# Fitting a nanobody to a DUF7718 protein

The target is a DUF7718 domain-containing protein from Anaerolineae, possibly just one domain of it.

Target sequence: MAQLNAPEDKVCKTLAQETAFEVSLDLGVMMRVRFVRQRNRIISFVVQLECLIDNNWYPIIRYDTAHQFAHYDILRPDGTQDKRPMSVTDFNEALTYAQQDIKANFRYYRTRFEGWLNE

Starting nanobody: QVQLVESGGGLVQAGDSLRLSCAASGRTSSLYTMAWFRQAPGKEREFVAAITLSNGLLYYADSVRGRFTISKDNAKNTVNLRMNSLKSEDTAIYYCAATTSSDELLLPLPDGIDYWGQGTQVTVSS

This is the structural model for those sequences.
């Protein structure tokens, strides 16, 4: 079978590999992840927590590499957002931290957002 | 060592559903995640879906979101992939995969996988 014996192509290792997936953290709670990787380095990413509240999906917090540095946005129901730099600047570490933070803290982030929604 | 055995592949028509199963045996207590990857002819093996065994977190590639469902059989280390609304683009060899690593960067990457099954063919005709 040709694909079983295909050699690893070492001619063009400039390919940027995009990966995109979502994680169901709880009923009505989802983390969306997208990153671009090249030669074992993360070039860019977006990690976003989304929650279903009163039949609407809201983005709650987003970690990303827009503007070429790792930061996160605290999102509010009125469409405003508060941008903060991440203390972790290496993109590989920042992507891991973002996912770990959301997995550990999504209940707090959701509760905070719900409080703002009822204001 | 861990052995992974897939079942359930076959030939179906576009729009049909199909269910794949993967049974893990051996030193399964070391496993952190079980997953499905697929490989179409001439393409690289790509991530499809995964489930963490301790807490049941579900991971889905964007290309299968809303159509595929991964689940774990509570009685044993068996995972299932229910594939609904199949498209010709879903035609591939589907591989069960497992890893002992909790590094989520590696989860959607074949290089991060410790154990592979032999694969089961899924063919979706239009």

Residues are numbered sequentially along each chain, without an antibody scheme. All structures and outcomes here are computed, and none has been measured in a laboratory.

The starting nanobody lies along a target strand, with its L58, Y60 and D62 forming backbone hydrogen bonds to target S24, E22 and A20. Beside them, binder Y59 rests on target F21 and V23, and binder R65 pairs with target E22. The CDR3 loop reaches both the target's strands and its helical residues. Each step mutates the running best and is compared with it.

## 1. L58Y and L109K

Binder L58, in CDR2, bonds to the backbone of target S24, while L109, in CDR3, leans on target R37. What happens with tyrosine and lysine in their places?

Prediction: The pair is expected to reduce affinity sharply, leaving no reliable binding pose. Lysine may be repelled by target R37, though the mutations are not tested separately.

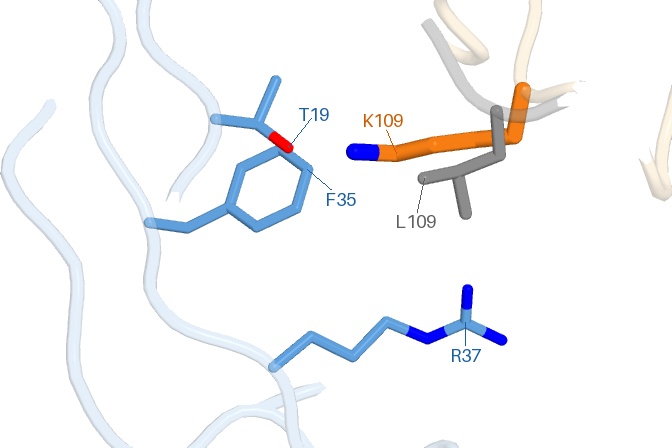
L109K, overlaid on the earlier pose near target T19, F35 and R37, with the old side chain gray, the new one orange and target residues blue. Each close-up shows one of several predicted models, with close polar atoms joined by dashes; some don't hold up in repeat predictions, and the text doesn't count them.

## 2. T33S

Binder T33, in CDR1, has no lasting contact with the target. Does removing its methyl group matter?

Prediction: T33S is expected to enhance affinity and joins the running best. Serine also stays clear of the target, and binder L105 loses touch with target I42, so the contacts do not explain the gain.

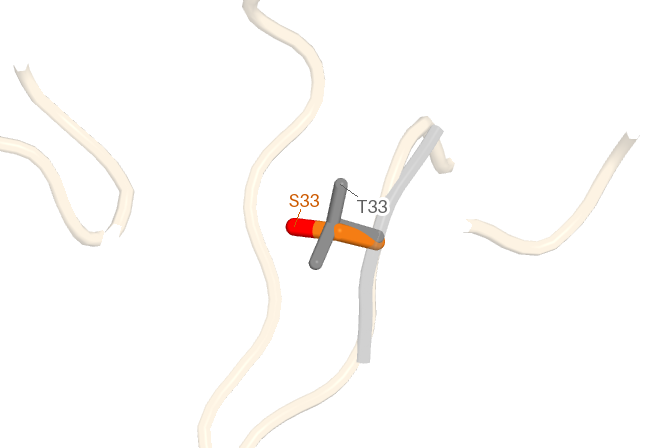
T33S, with no target residue near enough to draw.

## 3. L57T and L58P

In CDR2, L57 lies against target L25 and K103, and L58 bonds to target S24. How do threonine and proline fare here?

Prediction: A large reduction in affinity is expected, and the complex no longer settles. Proline lacks the amide hydrogen used in strand pairing, and threonine offers less nonpolar surface, so either could be responsible.

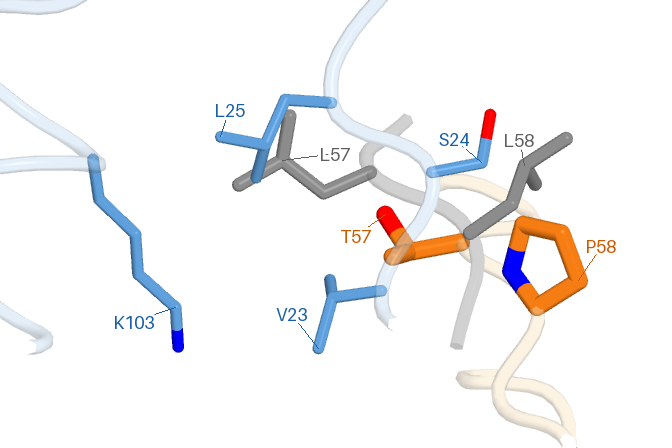
L57T and L58P beside target V23, S24, L25 and K103.

## 4. L57A and L105N

Binder L57 touches target L25 and K103, while L105, in CDR3, nestles against target F35 and L95. What do alanine and asparagine change?

Prediction: They are expected to reduce affinity greatly, and the docking becomes uncertain. Both probably give up hydrophobic contact, with asparagine bringing a polar amide to an oily patch.

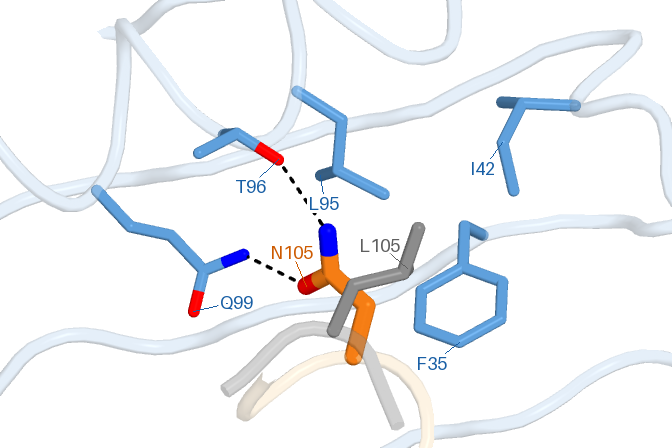
L105N among target F35, I42, L95, T96 and Q99.

## 5. E104D

Binder E104, in CDR3, forms a salt bridge with target K103. What does a shorter acid do?

Prediction: Affinity is expected to stay about the same, so E104 remains. Aspartate keeps the bridge, suggesting that either length reaches the flexible lysine. Elsewhere, binder D62 loses a salt bridge to target R34.

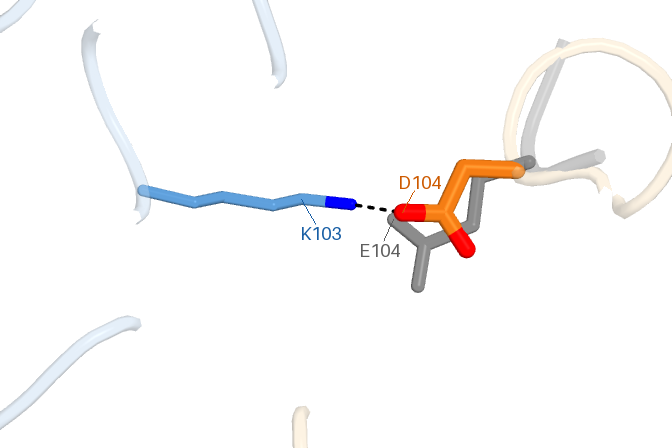
E104D next to target K103.

## 6. L53W and P108F

L53, in CDR2, makes no regular target contact, whereas P108, in CDR3, sits on target T19 and F21. How does the design respond to aromatic rings at both sites?

Prediction: Expected affinity falls steeply, with no dependable pose. Proline may shape the loop and fit where phenylalanine cannot, but the tryptophan could also contribute.

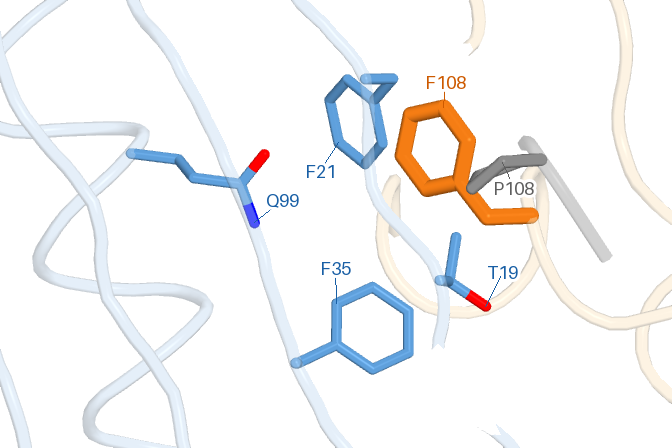
P108F near target T19, F21, F35 and Q99.

## 7. L105Y and D111R

Within CDR3, L105 contacts target F35 and L95, and D111 pairs with target R37. What follows from tyrosine and arginine?

Prediction: These mutations are expected to reduce affinity severely, and the nanobody cannot be placed with confidence. Reversing the charge probably turns attraction to target R37 into repulsion, while tyrosine may crowd leucine's site.

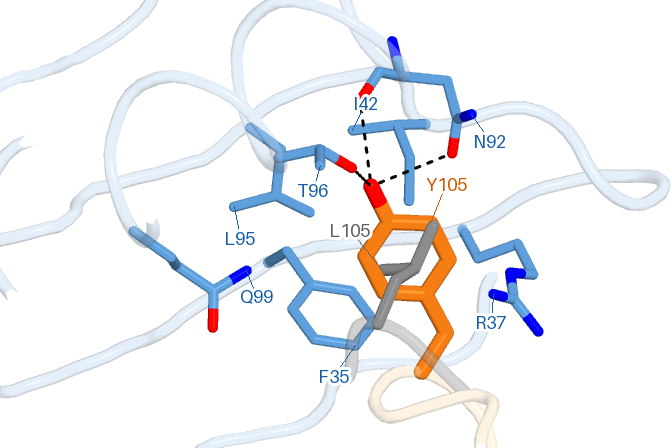
L105Y amid target residues including F35, I42, N92 and L95.

## 8. Y59Q and L105P

Binder Y59, in CDR2, covers target F21 and V23 and hydrogen-bonds to target K103. Binder L105 meets target F35 and L95. What is the effect of glutamine and proline?

Prediction: The variant is expected to have greatly reduced affinity and finds no clear pose. Glutamine lacks tyrosine's broad ring, and proline may both shorten leucine's reach and bend CDR3.

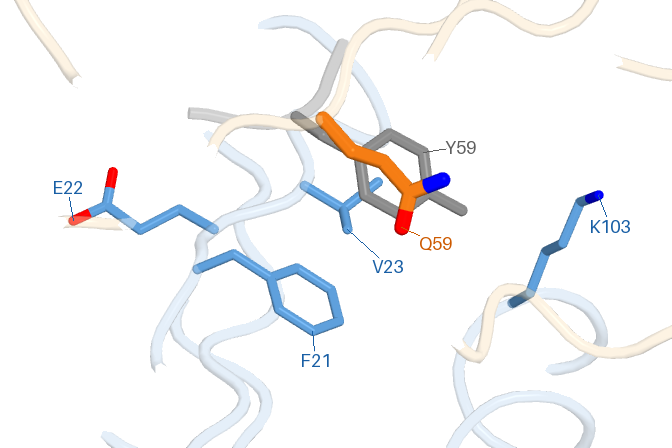
Y59Q alongside target F21, E22, V23 and K103.

## 9. L57Y and L107I

Binder L57 rests on target L25 and K103, while L107, in CDR3, has no persistent partner. How do tyrosine and isoleucine compare?

Prediction: Together they are expected to enhance affinity, and both are carried forward. Y57 keeps leucine's contacts and also reaches target V23, while I107 stays off the target and the bridge from binder D62 to target R34 disappears. The wider ring plausibly helps, though its effect is not isolated.

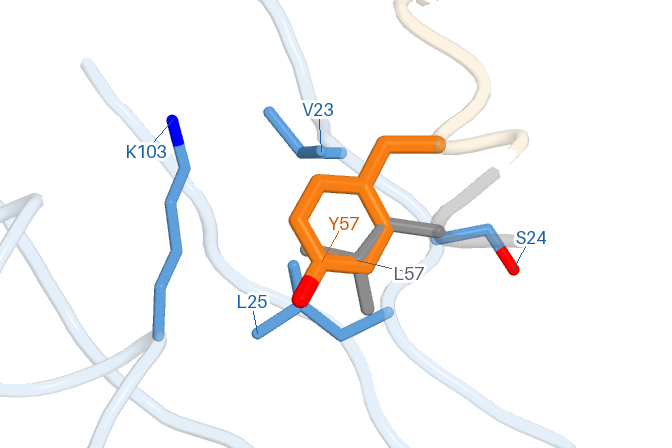
L57Y beside target V23, S24, L25 and K103.

## 10. E104G and D114I

Of these CDR3 acids, E104 pairs with target K103 and D114 has no stable target contact. What happens when both become neutral?

Prediction: A major reduction in affinity is expected, with the binding mode unresolved. Glycine cannot form the salt bridge that both glutamate and aspartate make, and may loosen the loop. The share of D114I is unknown.

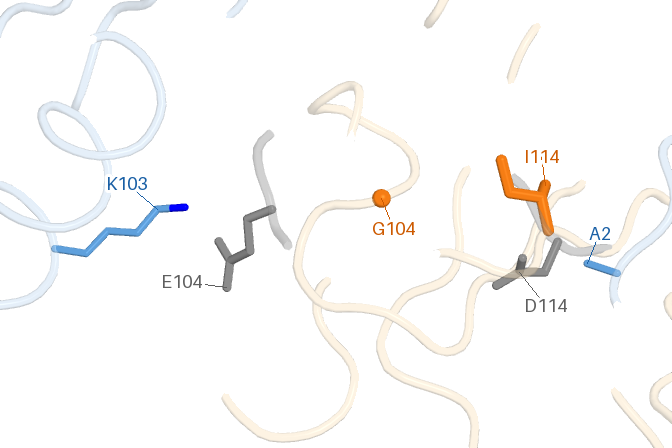
E104G and D114I overlaid on the earlier pose, with target A2 and K103.

## 11. N55D and I113Q

Neither N55, in CDR2, nor I113, in CDR3, consistently touches the target. Do aspartate and glutamine make a difference?

Prediction: This pair is expected to enhance affinity and enters the running best. Neither new residue engages the target, but in the binder's framework E44 gains a hydrogen bond to target Q17 and F47 meets target F21. Any benefit seems indirect.

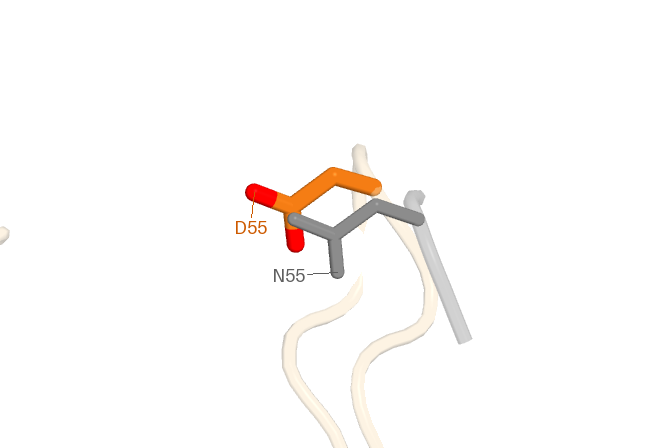
N55D, with no target residue within drawing range.

## 12. L105S and L109F

Binder L105 lies against target F35 and L95, and L109 against target F35 and R37. How does a small polar residue combine with an aromatic one?

Prediction: The combination is expected to reduce affinity substantially. F109 extends its reach to target Q17 and T19, but S105 only grazes leucine's former partners. Binder E44 also loses its bond to target Q17, and binder E104 its close packing against target K103. Lost hydrophobic contact at 105 may outweigh anything the ring adds.

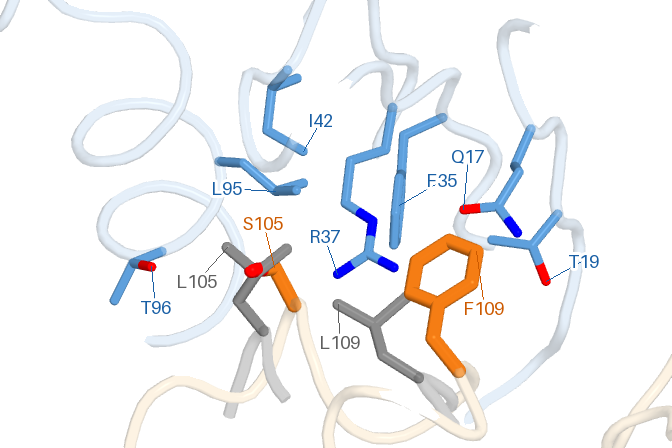
L105S and L109F with target residues including T19, F35, R37 and L95.

## 13. L58Y and L109W

Binder L58 still bonds to the backbone of target S24, and L109 touches target F35 and R37. What do tyrosine and tryptophan bring?

Prediction: Enhanced affinity is expected, and both join the running best. Y58 keeps the backbone bond and adds packing on target S24. W109 spreads across target Q17, E18, T19, F35 and R37, a strand surface that seems to suit a flat ring. Binder L105 trades target F35 for N92, and binder E44 and E104 lose the same contacts as in step 12, so those losses can evidently be tolerated. Neither mutation earns sole credit, but Y58's presence here points to lysine as the problem in step 1.

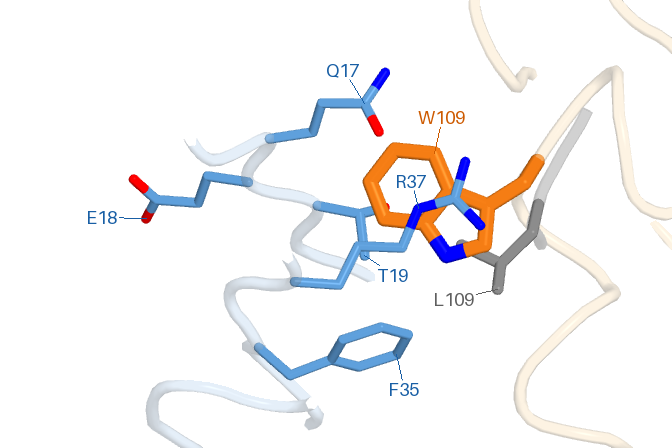
L109W over target Q17, E18, T19, F35 and R37.

## 14. L105W and D111W

Binder L105 now sits among target I42, N92 and L95, while D111 pairs with target R37. How does tryptophan fare at each position?

Prediction: Affinity is expected to be much reduced, and no convincing pose emerges. Tryptophan may be too bulky at 105, and at 111 it removes the salt bridge.

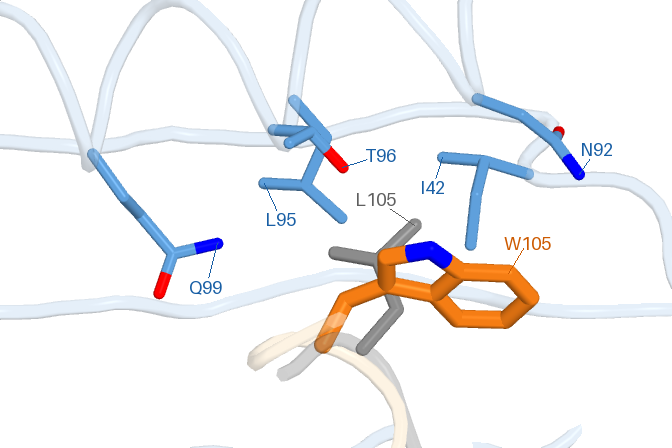
L105W among target I42, N92, L95, T96 and Q99.

## 15. Y59N and L105N

Binder Y59 contacts target F21, V23 and K103, and L105 contacts target I42, N92 and L95. What does asparagine do at both sites?

Prediction: The mutations are expected to reduce affinity heavily, leaving the pose in doubt. Small amides are probably poor partners for these largely hydrophobic patches.

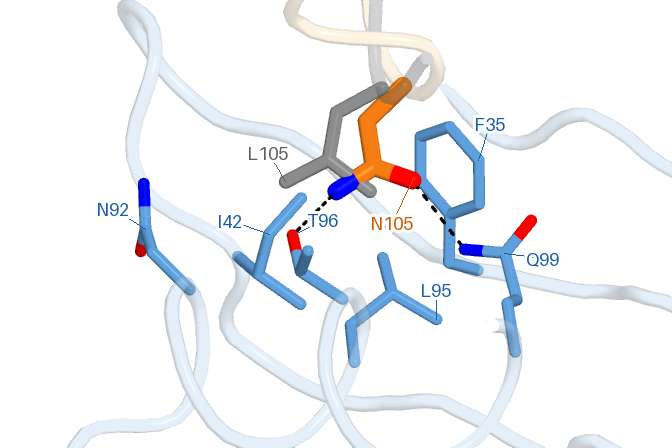
L105N surrounded by target residues including F35, I42, N92 and L95.

## 16. Y58K and Y59N

Binder Y58 bonds to and rests on target S24, and Y59 engages target F21, V23 and K103. What results from lysine and asparagine?

Prediction: A steep reduction in affinity is expected, without a settled complex. Lysine can still make backbone bonds, so losing the ring at 59 is the likelier cause, though this remains an inference.

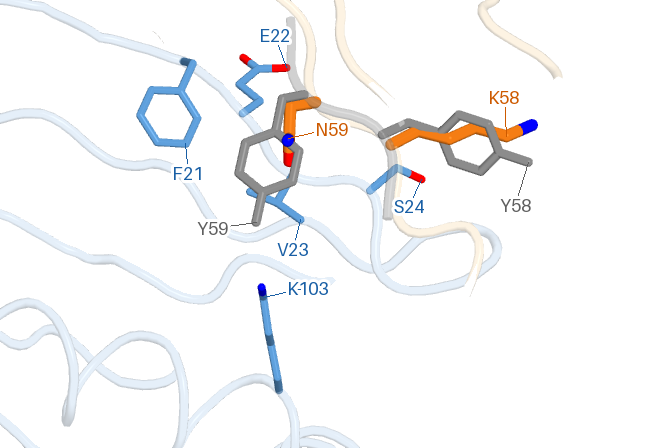
Y58K and Y59N along target F21, E22, V23, S24 and K103.

## What this target wants

The overall best comes from step 13 and carries T33S, N55D, L57Y, L58Y, L107I, L109W and I113Q. Its interface is confidently modelled, and its expected affinity is greatly enhanced over the start.

Final nanobody: QVQLVESGGGLVQAGDSLRLSCAASGRTSSLYSMAWFRQAPGKEREFVAAITLSDGYYYYADSVRGRFTISKDNAKNTVNLRMNSLKSEDTAIYYCAATTSSDELLIPWPDGQDYWGQGTQVTVSS

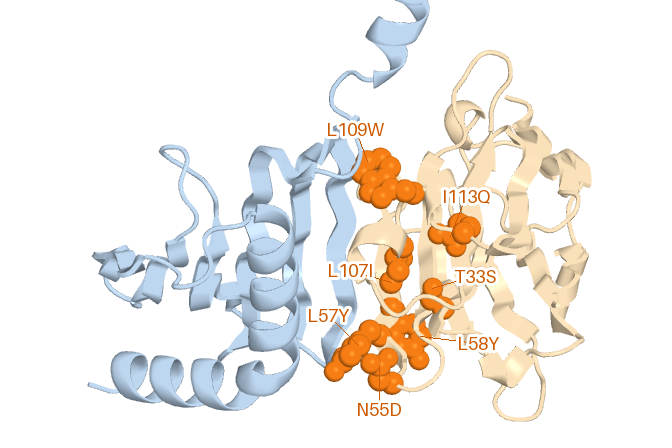
The whole final complex, with the target pale blue, the binder pale orange and side chains that differ from the start as orange spheres.

The predictions favor preserving the backbone pairing of binder 58, 60 and 62 with target S24, E22 and A20, along with binder R65's bridge to target E22. They favor tyrosines at 57 to 59 along that strand, with Y59 covering target F21 and V23.

In CDR3, they favor an acid at 104 for target K103, aspartate at 111 for target R37, compact proline at 108 and broad tryptophan at 109. Leucine suits 105, against target I42, N92 and L95: every replacement, whether polar, smaller or bulkier, belongs to a variant with far lower predicted affinity.

The predictions disfavor proline in the paired strand, amides at 59, positive charge near target R37 and removal of the acids at 104 or 111. These warnings all come from paired mutations, so each position's individual share remains uncertain.